The surface this binder covers is a patch of a YCII-related domain-containing protein from Actinomadura. There, beta strand and helix lie side by side, presenting a mix of charged, polar and greasy side chains.

Target sequence: MLHLLRMEYTRTEQEATPHIPEHIEFLKRHHAAGTFLVSGQTVPSTAGGLIIAAGVDRAGIERVLVEDPFVRAGVGRYTITTVAPRRVHPDIAALLDREGAPPATS

The starting minibinder has 71 residues: GKYVVFEADPIDLDGEPFYYLRISVYDDDDEDDEDYDSVIMAITEEEFKKMKKDPEEFEKKYREEAEKLLQ

In silico complex, binder last:
Amino acid sequence: MLHLLRMEYTRTEQEATPHIPEHIEFLKRHHAAGTFLVSGQTVPSTAGGLIIAAGVDRAGIERVLVEDPFVRAGVGRYTITTVAPRRVHPDIAALLDREGAPPATS
Amino acid sequence: GKYVVFEADPIDLDGEPFYYLRISVYDDDDEDDEDYDSVIMAITEEEFKKMKKDPEEFEKKYREEAEKLLQ
Repeated sequence: MLHLLRMEYTRTEQEATPHIPEHIEFLKRHHAAGTFLVSGQTVPSTAGGLIIAAGVDRAGIERVLVEDPFVRAGVGRYTITTVAPRRVHPDIAALLDREGAPPATS
Repeated sequence: GKYVVFEADPIDLDGEPFYYLRISVYDDDDEDDEDYDSVIMAITEEEFKKMKKDPEEFEKKYREEAEKLLQ
């Protein structure tokens, strides 16, 4: 299962600014754990951000998201869309097989 | 058809209670998977108590979020 985690600011992007350092640490922890495969800001950044996650069920990803300092401070919210991948590029298929964290190098 | 579920639970984060709202859309007609969207956002302890006391009044407040999920 692949989770698309769309973050939207519930206030302004500027009001989220004090929480950015802790938000980055939250992202780093879950990237290191292999749960977060991709994270980034939308273009333009005012629409928020997106995280692509795998290797956990729906209840598991919800517990991860409440750790986000943006959620805890009430400056961001997540819309969660879970996808059962139907067609996958071969290089991505290994990541979606849940055998472990993808290597960060090369 | 589609239906909306509102859930609010306290959880323990770093030894402190944290309250959040989960709004989910389910489809009775979807037989093979649970292909649904949900929204996660923080709520206050007072909002949590209001939801437990009068769920219907509380859900009117968050109807816009539910409608986004239904589109």

Every structure and binding outcome described here is computed rather than measured. Each design mutates the best one so far, called the baseline. Mutated positions belong to the binder, and target residues are labelled as such. The starting design has no reliably predicted pose, so its contacts are unknown.

## Design 1: F18I, Y36W, A42S

These mutations fall in the binder's third and fourth strands. The design ranks about level with the start, which remains the baseline. In the model, I18 rests against target R72, W36 grazes target R58, and S42 hydrogen-bonds to the backbone of target V71 and G74. These contacts bring no clear gain.

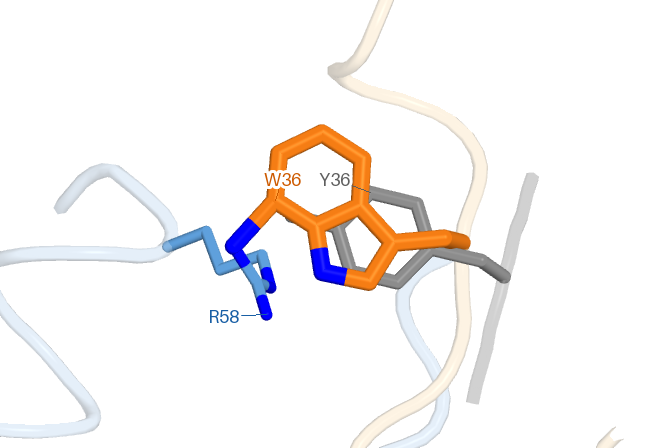
Y36W near target R58, with the old side chain in gray, the new one in orange and target residues in blue. Each close-up shows one of several predicted models, with close polar atoms joined by dashes; a bond that most other predictions lack is treated as absent in the text.

## Design 2: L13W, F18H, D37A, I40Y

Four strand positions change, with L13 and I40 becoming large aromatics. This design ranks lower and is dropped. Neither it nor the start settles into a pose, so contacts cannot explain the difference.

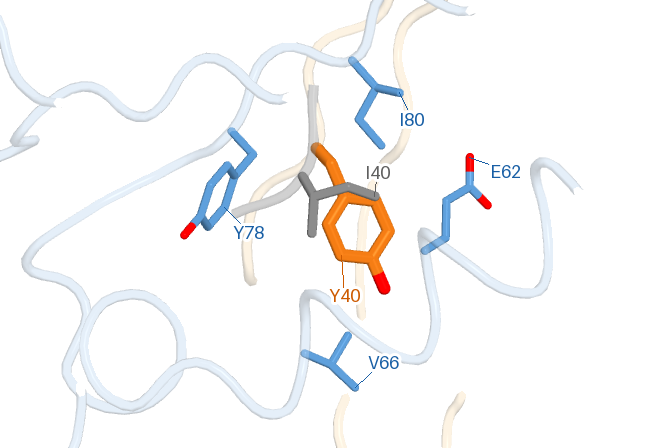
I40Y with target E62, V66, Y78 and I80.

## Design 3: L13N

A greasy leucine in the second strand becomes a polar asparagine. The mutation is predicted to be harmless but no help, and is not kept. N13 only brushes target R72.

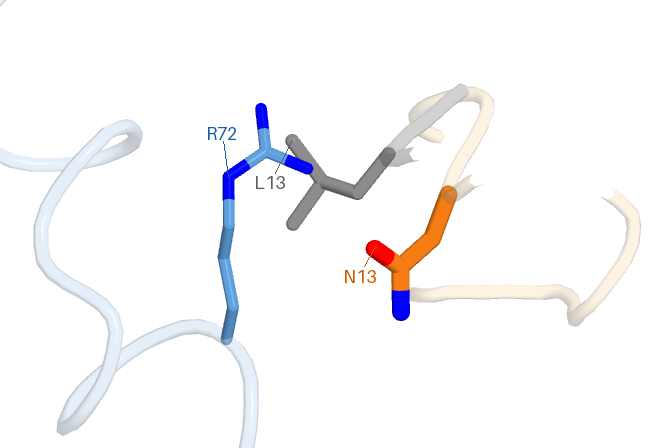
L13N beside target R72.

## Design 4: D35E

An acidic loop residue grows by one methylene group. Predicted affinity is higher, and this becomes the baseline. The binder now has a defined pose, with E35 lying against target R58 and forming a salt bridge to it. The extra reach probably helps the charges meet.

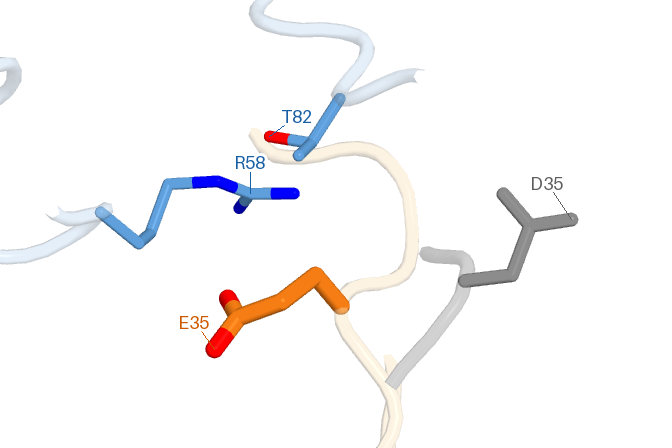
D35E with target R58 and T82.

## Design 5: E65D

In the binder's second helix, E65 leans on target R77 and forms a salt bridge with it. Shortening it to aspartate is predicted to stabilize the complex, and the mutation is kept. D65 retains the bridge without the packing, while binder K68 no longer sits close to target R77. Separating those positive charges may explain the gain.

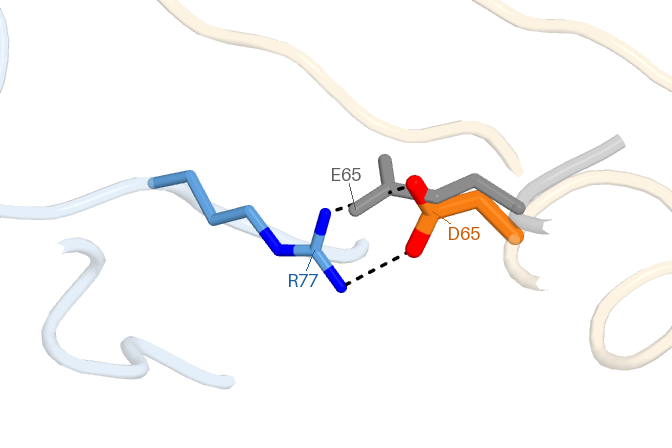
E65D beside target R77.

## Design 6: L69Y

L69, in the same helix, has no consistent contact with the target. With tyrosine there, the design ranks far lower and is discarded. No dependable pose remains, perhaps because the ring disrupts the binder's own packing.

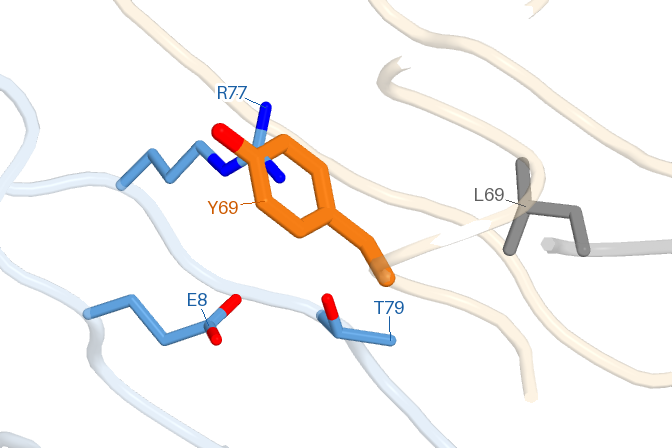
L69Y with target E8, R77 and T79.

## Design 7: M41H

M41, on the fourth strand, lies against target R77. Histidine in its place is predicted to be very harmful, so methionine stays. The variant has no settled pose. A flexible, nonpolar chain plausibly fits along the arginine better than a rigid, polar ring.

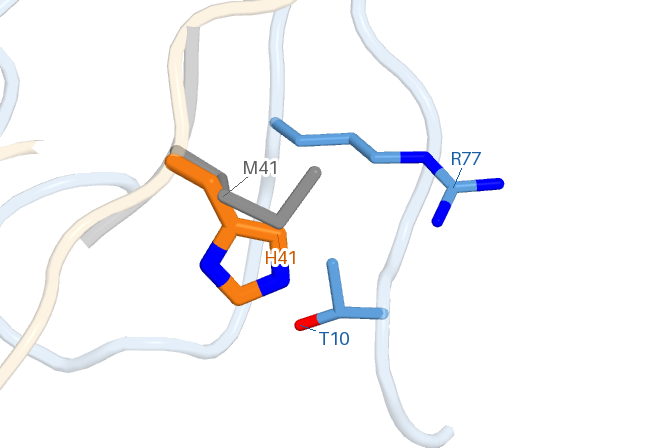
M41H with target T10 and R77.

## Design 8: L13F, D14Y, A42V

Binder L13 rests on target R72, D14 forms a salt bridge with that arginine, and A42 skims target V71. Predicted affinity falls sharply with the three replacements, and none is kept. The pose becomes uncertain. Tyrosine cannot supply D14's charge, though added bulk at the other positions could also be responsible.

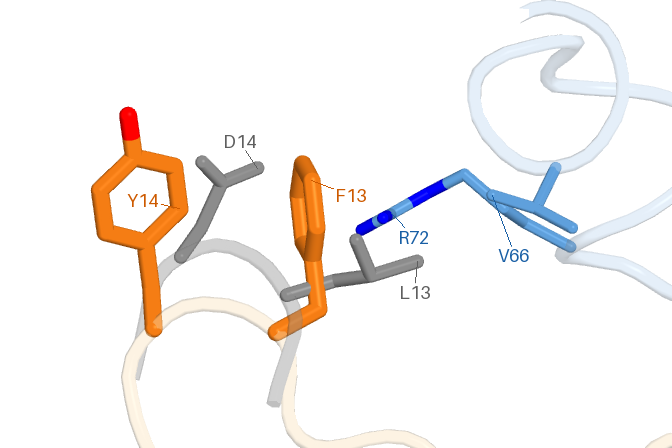
L13F and D14Y with target V66 and R72.

## Design 9: Y20W

Y20, on the third strand, covers target V66. Tryptophan leaves the ranking essentially unchanged, and the baseline keeps tyrosine. W20 covers the same valine, and binder R22 gains contact with target E62. Either aromatic ring seems to suit this greasy spot.

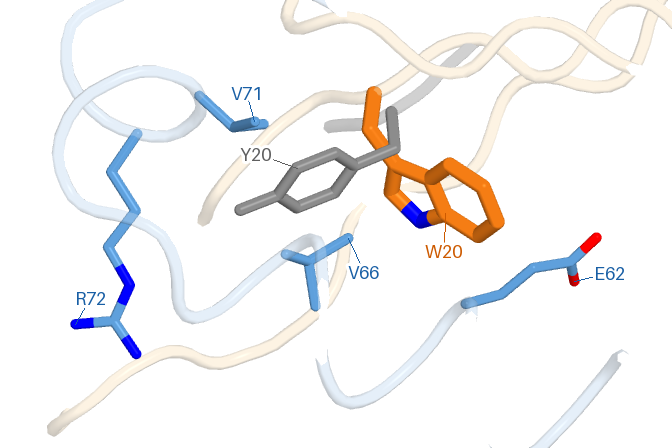
Y20W with target E62, V66, V71 and R72.

## Design 10: D14F, Y20H, D37E, S38Y

In the baseline, D14 pairs with target R72, Y20 covers target V66, and D37 hydrogen-bonds to target T81. S38 hydrogen-bonds to target R58 and pairs its backbone with target I80. The combination is predicted to destabilize the complex severely and is dropped. No clear pose survives, and with so many contacts disturbed, no single mutation can be blamed.

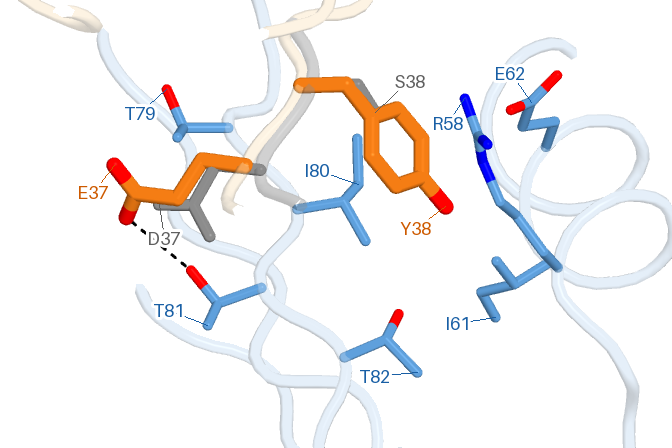
S38Y and D37E with target R58, E62, I80 and T81.

## Design 11: L69F

Phenylalanine now replaces L69, the helix residue without a lasting target contact. The design ranks far lower, and leucine stays. As with tyrosine, the pose is unresolved, which suggests that the ring is the problem rather than the hydroxyl. Target contacts do not explain this sensitivity.

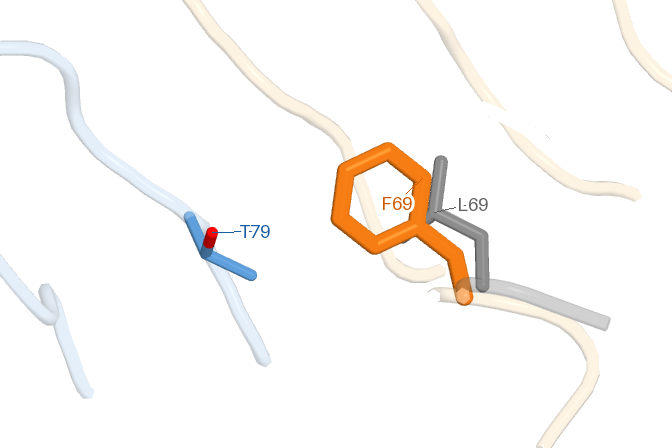
L69F near target T79.

## Design 12: V39L, F48Y, K68R

V39, on the fourth strand, touches target T79, while the helix residues F48 and K68 make no regular target contact. Together the mutations are predicted to be helpful, giving a new baseline. L39 lies against target R77, and Y48 stays out of the interface. R68 forms a salt bridge with target E8, although it also brings positive charge near target R77. The new packing or the bridge could account for the gain, but neither is tested alone.

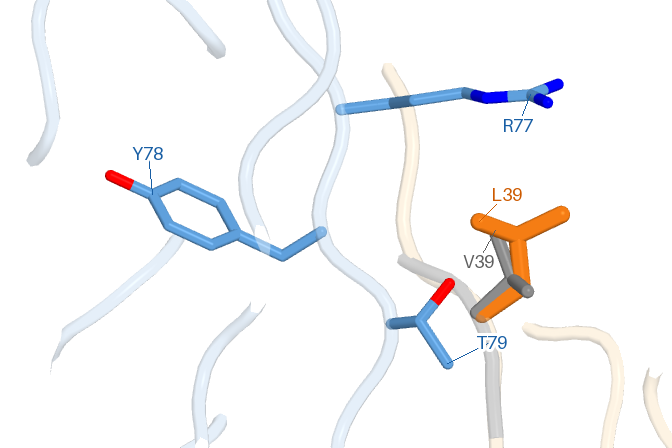
V39L with target R77, Y78 and T79.

## Design 13: E35G

In the current baseline, E35 makes only glancing contact with target R58 and T82. Removing its side chain lowers predicted affinity, so glutamate stays. G35 forms a backbone hydrogen bond with target T82, apparently too little compensation. Like design 4, this fits a benefit from a long acidic side chain near target R58, though glycine may also loosen the loop.

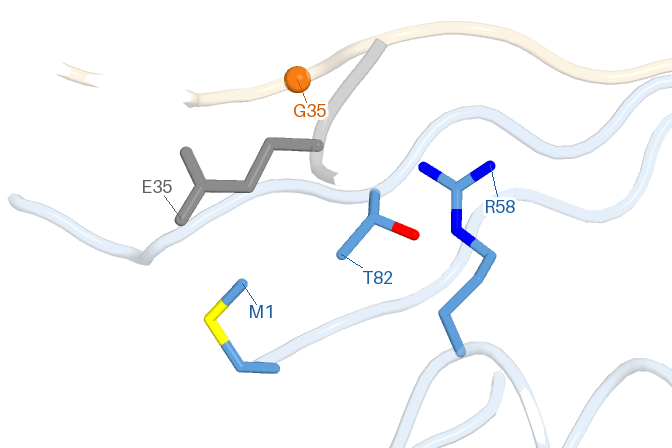
E35G with target M1, R58 and T82.

## Design 14: Y20D

Y20 now lies across target E62 and V66 and hydrogen-bonds to the glutamate. The aspartate variant ranks far lower and is set aside. D20 still touches target V66 but loses its hold on target E62. Since tryptophan is tolerated, the likely problems are the missing aromatic surface and a negative charge near the glutamate.

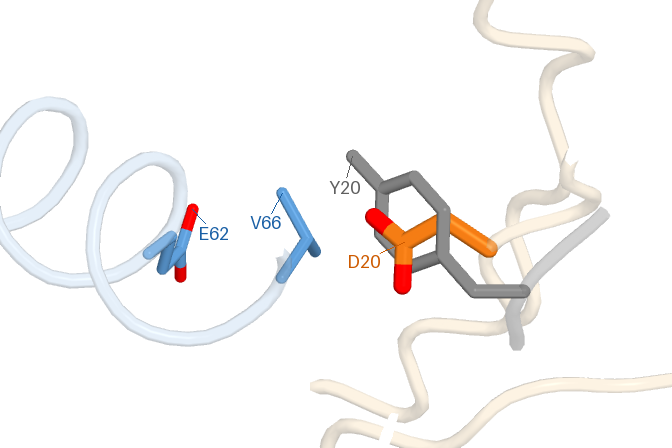
Y20D with target E62 and V66.

## Design 15: E34Y, D37Y, I40F, R68E

Binder E34 grazes target R58, D37 hydrogen-bonds to target T81, and R68 pairs with target E8. I40 nestles against target E62 and I80, its backbone bonded to target Y78. Predicted affinity is much lower after these mutations, and the baseline stands. The binder has no reliable placement. Rings may crowd the paired strands, and E68 may repel target E8, but the effects cannot be separated.

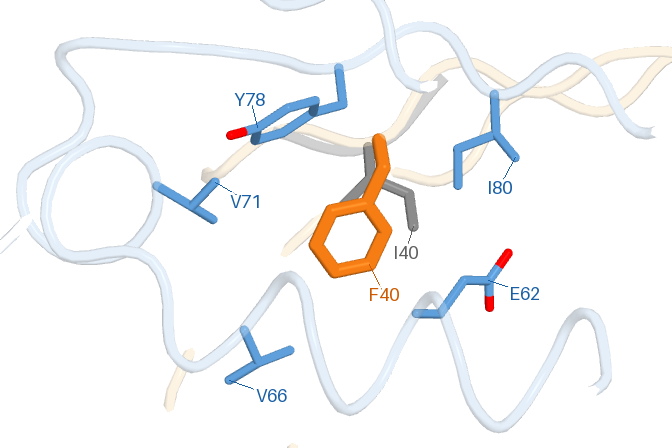
I40F with target E62, V66, V71, Y78 and I80.

## Design 16: Y36I, L39R, M41S

Y36 makes a backbone hydrogen bond to target R58, while L39 and M41 both rest on target R77. This set is predicted to be very harmful and is not kept. The model finds no convincing pose. Plausibly, R39 repels target R77 while S41 removes nonpolar cover from it.

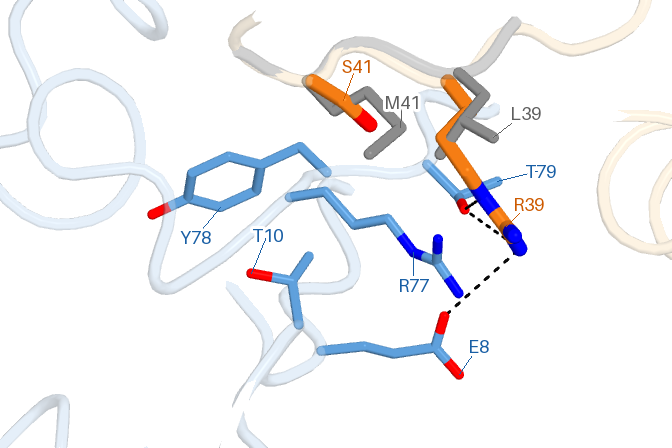
L39R and M41S with target E8, R77, Y78 and T79.

## Design 17: E31P, Y36Q, R63D, L70I

Of these residues, only Y36 consistently touches the target, through its backbone bond to target R58. E31 sits in a loop, and R63 and L70 in the second helix. The design ranks higher, and all four mutations are kept. Q36 preserves the backbone bond and the others remain out of contact, so the contacts do not explain the improvement.

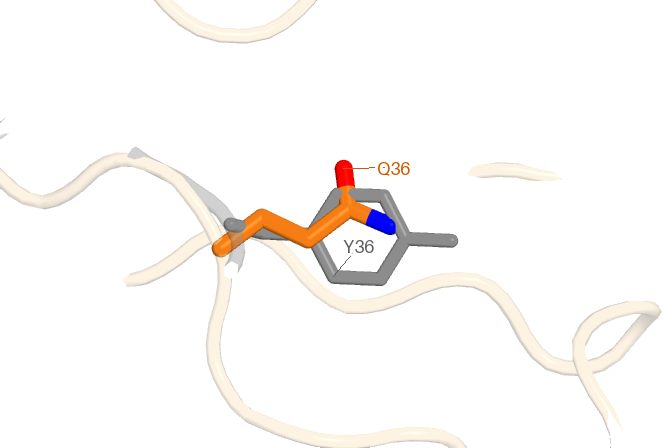
Y36Q, with no target residue close enough to be drawn.

Design 17 is the best overall, ranking far above the start with a confidently predicted interface. It carries E31P, D35E, Y36Q, V39L, F48Y, R63D, E65D, K68R and L70I.

Final sequence: GKYVVFEADPIDLDGEPFYYLRISVYDDDDPDDEEQDSLIMAITEEEYKKMKKDPEEFEKKYDEDAERLIQ

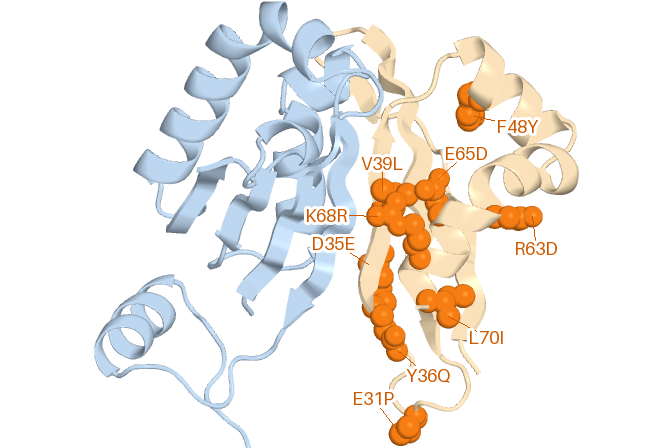
The final complex, with the target in pale blue, the binder in pale orange and side chains that differ from the start as orange spheres.

The predictions favor a binder that pairs its fourth strand with the target's strand, joining the backbones of binder S38 and I40 to target I80 and Y78. Compact polar side chains at binder 37 and 38 hydrogen-bond to target T81 and R58, while nonpolar ones at 39 and 41 lie along target R77. On the target's helices, binder I11, L13, F18 and I40 provide greasy cover around target L65, V66, V71 and R72. Binder position 20 does best with an aromatic ring over target V66.

Around this core, the models favor complementary charges. Acidic binder residues D14, E35 and D65 sit by target R72, R58 and R77, respectively, and binder R22 and R68 pair with target E62 and E8. Within the binder, the predictions argue against glycine at 35, aspartate at 20, histidine at 41 and aromatic rings at 69. Bulky residues at 37, 38 or 40, loss of the acid at 14 and a positive charge at 39 also look risky, although those appear only in combination with other mutations.